Minibinder designs against a plant small ubiquitin-related modifier

The starting design was a 76-residue minibinder that laid its third strand along the edge of a sheet in its target, the small ubiquitin-related modifier (SUMO) of a flowering plant. Its two helices rested against the end of a neighbouring target helix. All structures and outcomes described here are unverified predictions, computed rather than measured.

Target sequence: MSATQEEDKKPGEQGGAHINLKVKGQDGNEVFFRIKRSTQLKKLMNAYCDRQSVDFNSIAFLFDGRRLRAEQTPDELDMEDGDEIDAMLHQTGGGGANGLNLLCI

Starting design: QKLIIKAKTEGDDLYIYIYYKEDDDLEYRIEFKGIKSKKAIKKRIKFIEEKIKKAKNEDVKRFYYYIYKYLLKLLQ

The binder's Asp25, Glu27 and Arg29 paired through backbone hydrogen bonds with the target's Lys36, Arg34 and Phe32, while its Leu26 and Tyr28 lay between the target's strand and helix. Binder Asp23 and Asp25 formed salt bridges with target Lys43. Target Arg51 was surrounded by the binder's Tyr20, Glu22, Tyr28, Asp59, Val60, Phe63 and Tyr64. Each replacement below was made in the binder and judged against the working design, meaning the best up to that point.

Glu31Arg/Phe63Lys was predicted to bind far worse. Glu31, on the pairing strand, had rested against target Phe32, and Phe63, on the second helix, against target Arg51. The variant had no reliable placement on the target. A lysine beside Arg51 may have been repelled, although the two replacements were not tested separately.

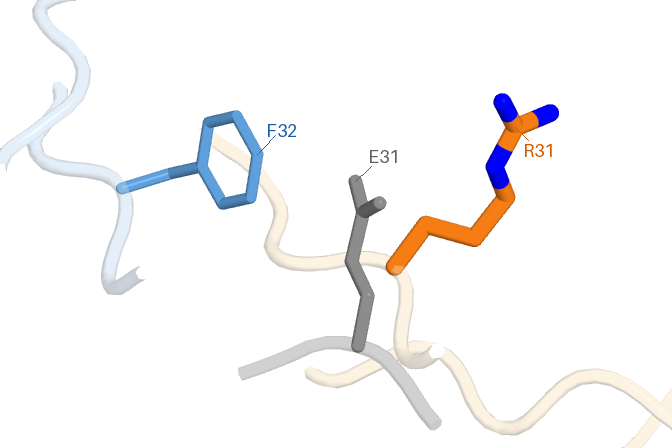
Glu31Arg near target Phe32, overlaid on the earlier design's pose, with the old side chain gray, the new one orange and target residues blue. Dashes in these pictures mark polar contacts in a single prediction; the discussion ignores those that don't recur across predictions.

With Glu22Asp/Lys33Arg, predicted affinity fell sharply. Glu22, on the second strand, had formed a salt bridge with target Arg51, whereas the loop residue Lys33 only grazed target Glu30. Both charges were preserved, yet no dependable complex emerged. Aspartate's shorter reach might have mattered, but the cause remained uncertain.

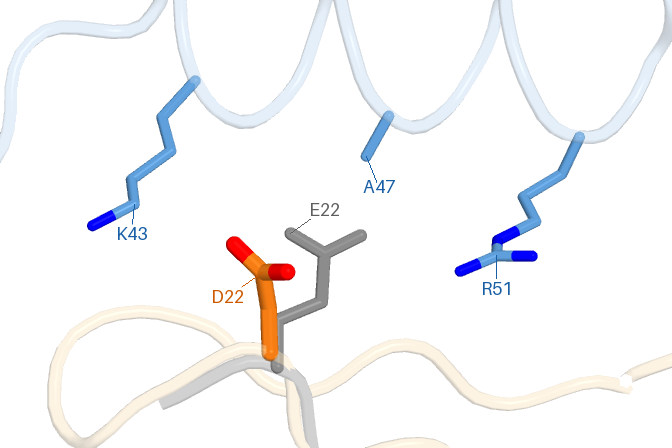
Glu22Asp with target Lys43, Ala47 and Arg51.

Predicted binding was reduced for Lys8Arg/Tyr28Phe/Arg44Gln. Position 8 stayed clear of the target. Phe28 kept the tyrosine's contacts with target Val31, Phe33 and Arg51 and added Ala47, while the previously unengaged position 44 reached Asn101 and Ile105 in the target's tail. Binder Glu27 also gained a salt bridge to target Arg34. These gains apparently did not offset the loss of the binder's Tyr20 and Glu22 contacts with target Arg51 and its Lys51 hydrogen bond to target Gln52.

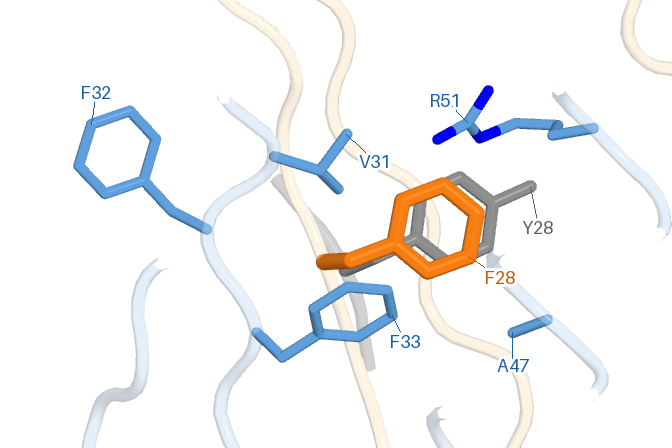
Tyr28Phe among target Val31, Phe32, Phe33, Ala47 and Arg51.

Leu26Val/Glu27Arg/Phe63Leu was expected to hurt badly. Leu26 had filled a pocket formed by target Phe33, Ile35, Lys43 and Leu44, Glu27 had paired with target Arg34, and Phe63 had leaned on target Arg51. The binder no longer settled in a trustworthy position. Valine may have been too short for the pocket, and the new arginine may have repelled Arg34.

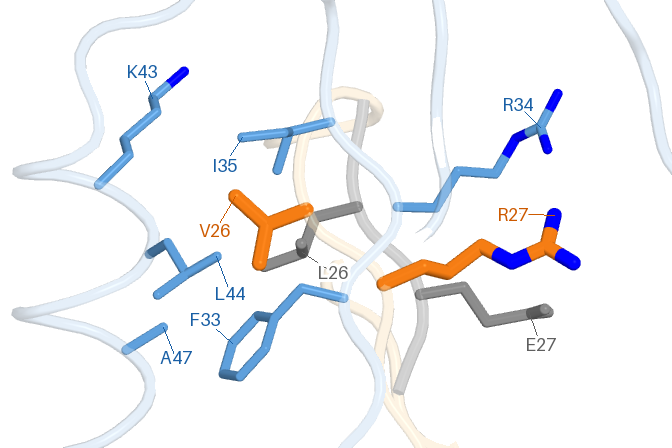
Leu26Val and Glu27Arg with target Phe33, Arg34, Ile35, Lys43, Leu44 and Ala47.

Phe47Met, alone, lowered predicted affinity. This residue in the first helix had only brushed target Asn29, and methionine made no lasting contact. The binder's Tyr20 and Glu22 also lost hold of target Arg51, suggesting that the aromatic ring helped indirectly to position the binder.

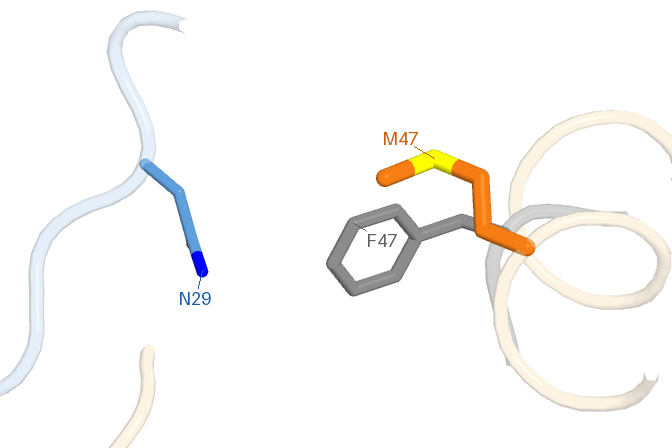
Phe47Met beside target Asn29.

Predicted affinity was much lower for Arg29Ser/Lys51Arg. Ser29 kept the backbone pairing with target Phe32 but no longer lay against its ring. The binder's new Arg51 retained the hydrogen bond to target Gln52 and added others to the nearby target backbone. However, binder Glu31 left target Phe32, and binder Lys54 lost its backbone bond to target Ser53. Uncovering Phe32 plausibly cost more than the extra hydrogen bonds returned.

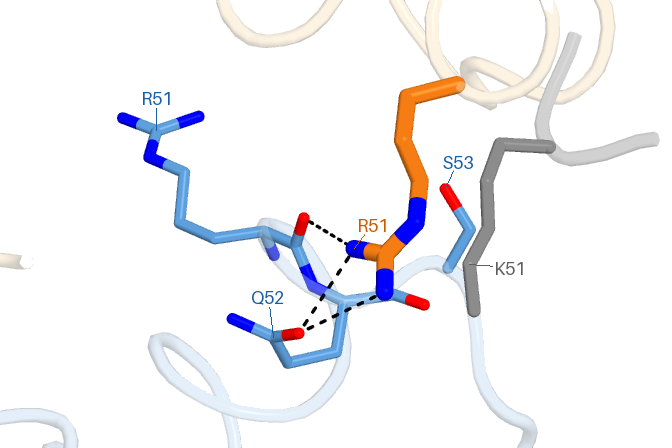
Binder Lys51Arg with target Arg51, Gln52 and Ser53.

Asp23Tyr/Tyr64Val was predicted to bind much worse. It removed the charge that paired with target Lys43, along with a tyrosine on the second helix that both lay against target Arg51 and hydrogen bonded to its backbone. Neither new side chain could do the same job, and the binding position became uncertain.

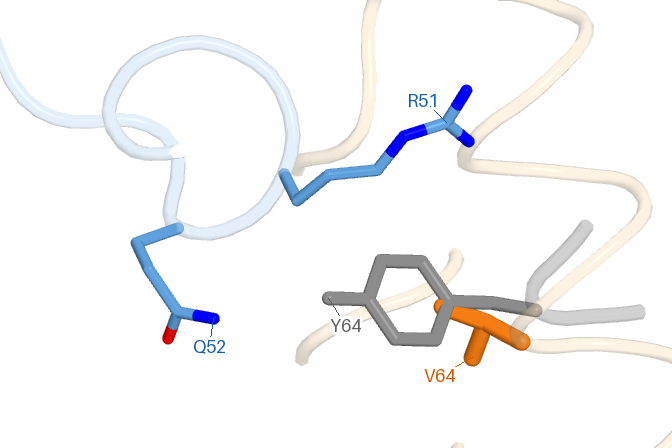
Tyr64Val near target Arg51 and Gln52, overlaid on the earlier design's pose.

For Lys33Leu/Phe47Trp/Ala55Ser, predicted binding was greatly reduced. The original residues had only skimmed target Glu30, Asn29 and Ser53, respectively, and none of their successors made a steady contact. Binder Lys54 lost its backbone bond to target Ser53. These small changes at the rim did not explain so large a drop.

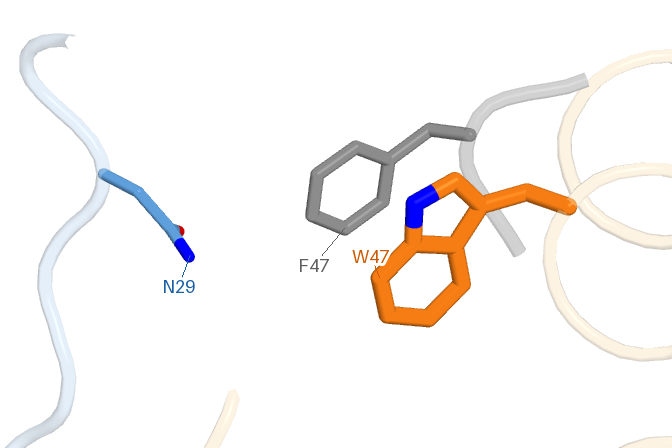
Phe47Trp beside target Asn29.

Predicted affinity dropped steeply with Ala7Val/Glu31Asn/Lys51Leu. Ala7, in the first strand, had no regular contact with the target, but Glu31 had touched target Phe32 and binder Lys51 had hydrogen bonded to target Gln52. A leucine side chain cannot make that bond, and asparagine is shorter than glutamate. With no credible complex to inspect, the responsible replacement was unclear.

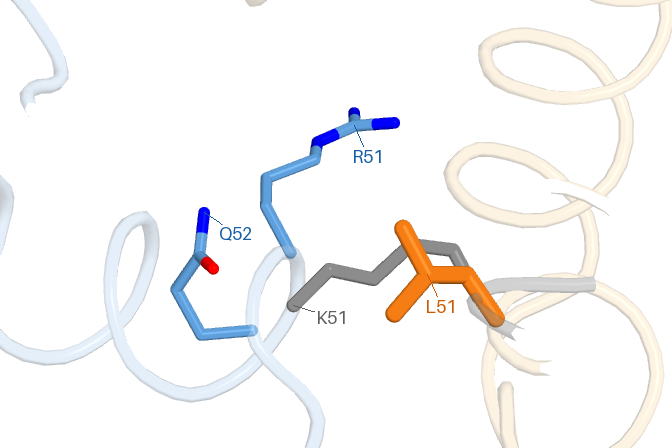
Binder Lys51Leu near target Arg51 and Gln52, overlaid on the earlier design's pose.

With Tyr20Glu, predicted affinity rose. The tyrosine, on the second strand, had simply rested against target Arg51, whereas glutamate formed a salt bridge with it. Binder Phe63 lost its contact with that arginine, but the charge pairing apparently more than compensated. This single replacement was carried into the working design.

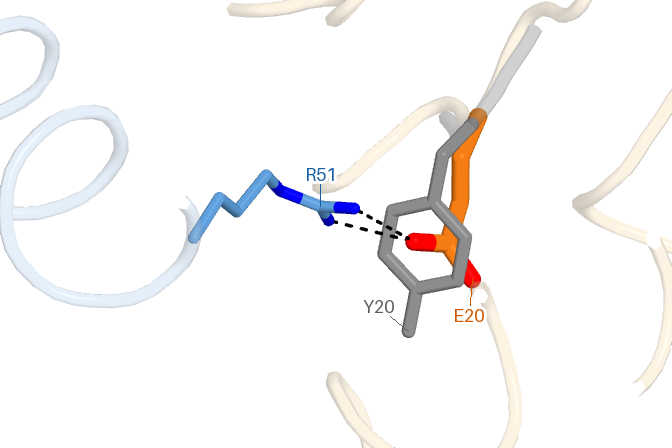
Tyr20Glu next to target Arg51.

Asp23Gln/Glu27Leu/Arg29Phe was expected to hurt severely. Asp23 had paired with target Lys43, and the other two residues had lain along the target strand at Arg34 and Phe32. The variant found no convincing position. Removing two acids that faced a basic surface was a plausible cause, though the bulky phenylalanine could also have contributed.

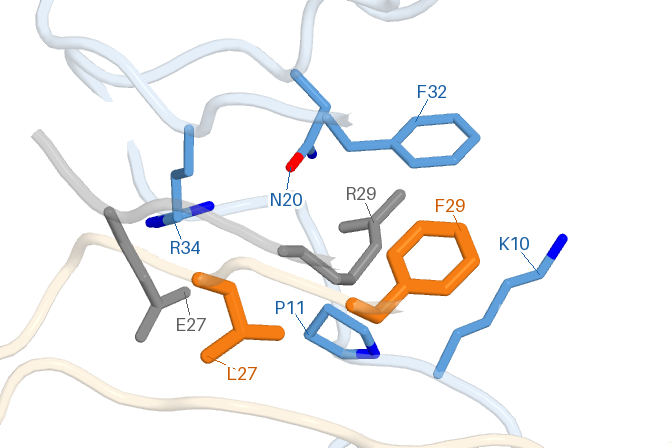
Arg29Phe and Glu27Leu near target Lys10, Pro11, Asn20, Phe32 and Arg34, overlaid on the earlier design's pose.

Asp23Glu, by itself, was predicted to bind far worse. Aspartate had formed a salt bridge with target Lys43, and although glutamate kept the charge, the complex could no longer be placed reliably. Charge alone was evidently insufficient. The short side chain may have suited both the distance to Lys43 and the adjoining binder turn, consistent with the poor predictions for designs carrying tyrosine or glutamine here.

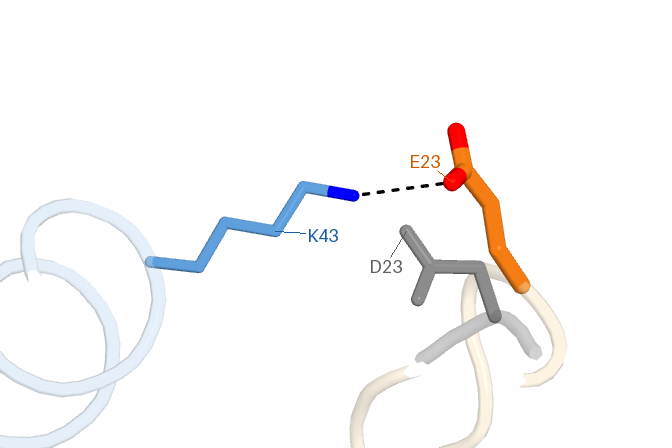
Asp23Glu next to target Lys43.

Ile30Trp/Tyr64Trp greatly lowered predicted affinity. Ile30, on the pairing strand, had lightly touched target Val31, and Tyr64 had hydrogen bonded to the backbone of target Arg51. No well-defined complex remained. The large rings may have crowded the interface, and tryptophan lacks the hydroxyl that probably made the bond.

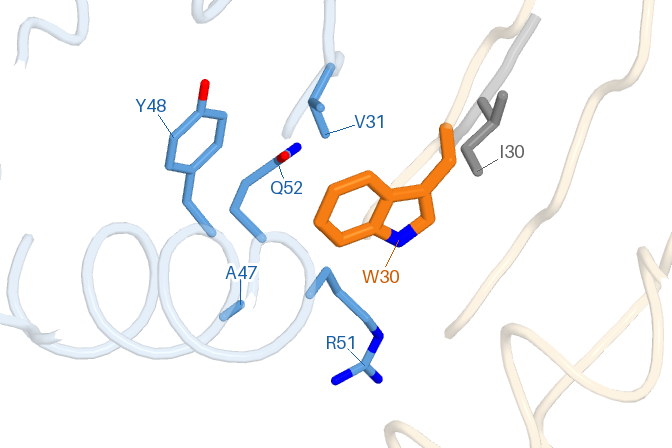
Ile30Trp with target Val31, Ala47, Tyr48, Arg51 and Gln52.

Predicted binding was also much reduced for Arg29Ile/Ile35Ala. Binder Ile35 sat in a loop without steady target contact, while Arg29 had both paired with and covered target Phe32. The variant's placement was unreliable. As with serine, the shorter isoleucine may have covered the ring poorly, but the alanine might instead have loosened the binder's fold.

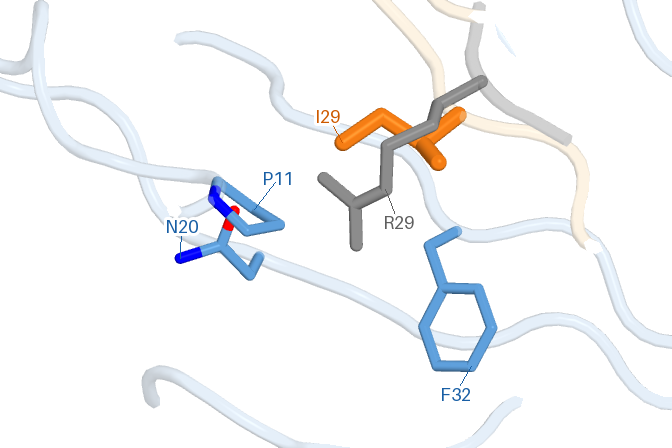
Arg29Ile with target Pro11, Asn20 and Phe32.

Lys54Arg/Tyr64Phe was predicted to bind far worse. Arg54, in the first helix, preserved the backbone bond to target Ser53. Phe64 lost the hydrogen bond to the backbone of target Arg51 and scarcely reached that residue. Binder Phe47 gained contact with target Asn29, but binder Tyr28 lost a hydrogen bond it made to target Gln52 in the working design. The missing hydroxyl at position 64 was the likeliest explanation, in keeping with the valine and tryptophan designs.

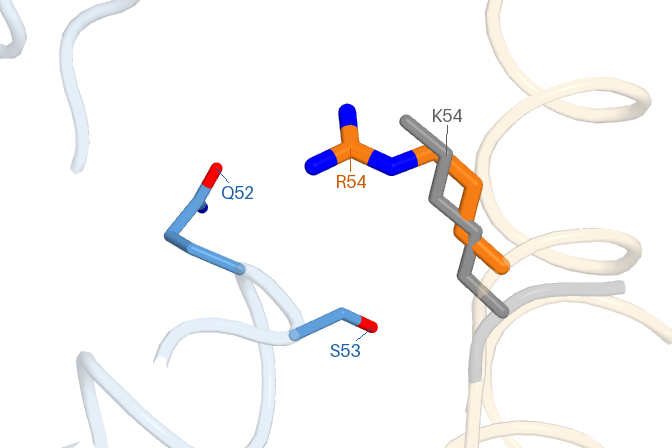
Lys54Arg with target Gln52 and Ser53.

Predicted affinity was higher for Glu22Ile/Lys54Met. Ile22 traded a salt bridge for packing against target Arg51, and Met54 kept the backbone bond to target Ser53 while also nestling against it. The binder's Asp23 and Asp25 gained packing on target Lys43 and Lys36, respectively. With Glu20 already pairing with Arg51, a second acid on that strand may have been dispensable. Both replacements entered the working design, with their separate contributions unknown.

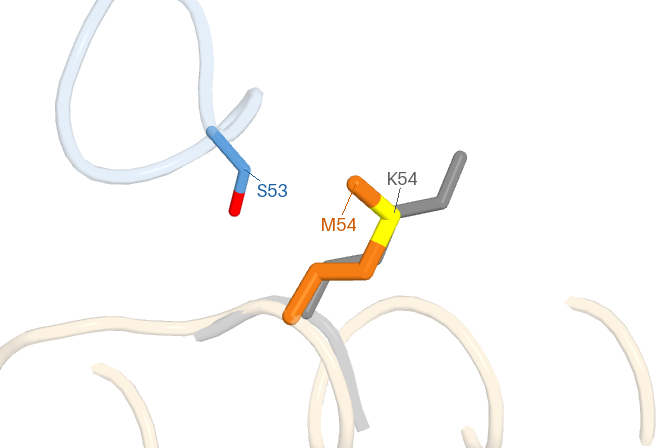
Lys54Met beside target Ser53.

Tyr28Phe/Arg44Gln was expected to hurt. Phe28 still lay against target Val31, Phe33 and Arg51 but could not hydrogen bond to target Gln52. Position 44, in the first helix, had no steady target contact before or after. Either the lost bond or an indirect effect of Gln44 could have been responsible.

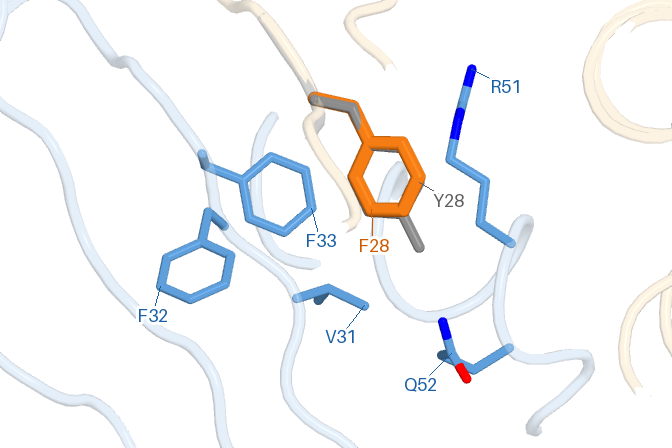
Tyr28Phe with target Val31, Phe32, Phe33, Arg51 and Gln52.

Predicted binding was improved with Tyr28Phe/Phe32Met/Asn57Lys. Phe28 again kept its packing and gave up the bond to target Gln52, and binder position 32 stayed out of contact. Asn57, in the loop between the helices, had hardly reached target Asp50, whereas lysine lay against it and formed a salt bridge. That pairing was the most plausible source of the gain, though it was not isolated. All three replacements were kept.

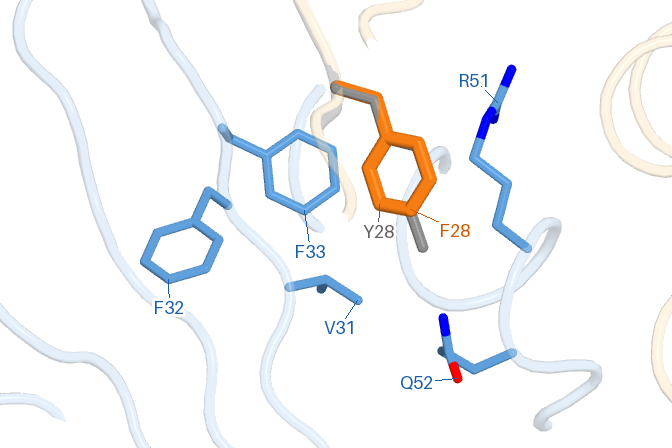
Tyr28Phe among target Val31, Phe32, Phe33, Arg51 and Gln52.

This last design was the best overall, carrying Tyr20Glu/Glu22Ile/Tyr28Phe/Phe32Met/Lys54Met/Asn57Lys. It was predicted to bind far better than the starting design, with a confidently modelled interface.

Final design: QKLIIKAKTEGDDLYIYIYEKIDDDLEFRIEMKGIKSKKAIKKRIKFIEEKIKMAKKEDVKRFYYYIYKYLLKLLQ

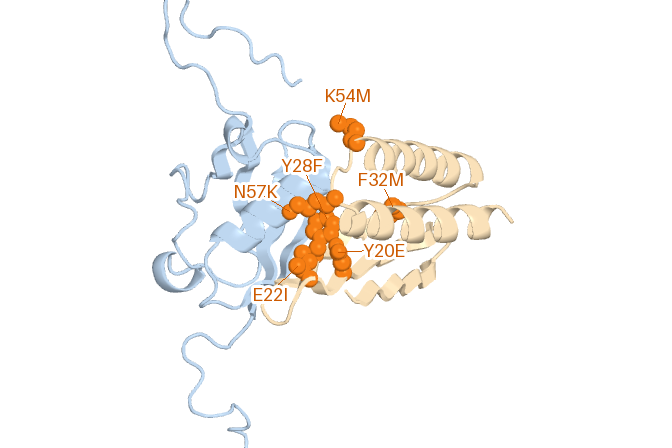
The final complex, with the target pale blue, the binder pale orange and side chains that differ from the start shown as orange spheres.

The predictions favored a binder strand paired with target Phe32, Arg34 and Lys36, with leucine at binder position 26 in the hydrophobic pocket, an aromatic ring at 28, and the long Arg29 and Glu31 side chains over target Phe32. They favored complementary charges around it: binder Asp23 and Asp25 for target Lys43, Glu20 for target Arg51, and probably Lys57 for target Asp50. Target Arg51 was also well served by packing from binder Ile22 and Val60 and a hydrogen bond from Tyr64. At the end of the target helix, binder Lys51 and Met54 held Gln52 and Ser53.

The clearest things to avoid, by these predictions, were lengthening binder Asp23 and swapping Phe47 for methionine, since each reduced modelled binding on its own. Evidence from combined replacements also argued against losing the Tyr64 hydroxyl, replacing Arg29, shrinking Leu26, or placing positive charges opposite the target's Arg34 and Arg51.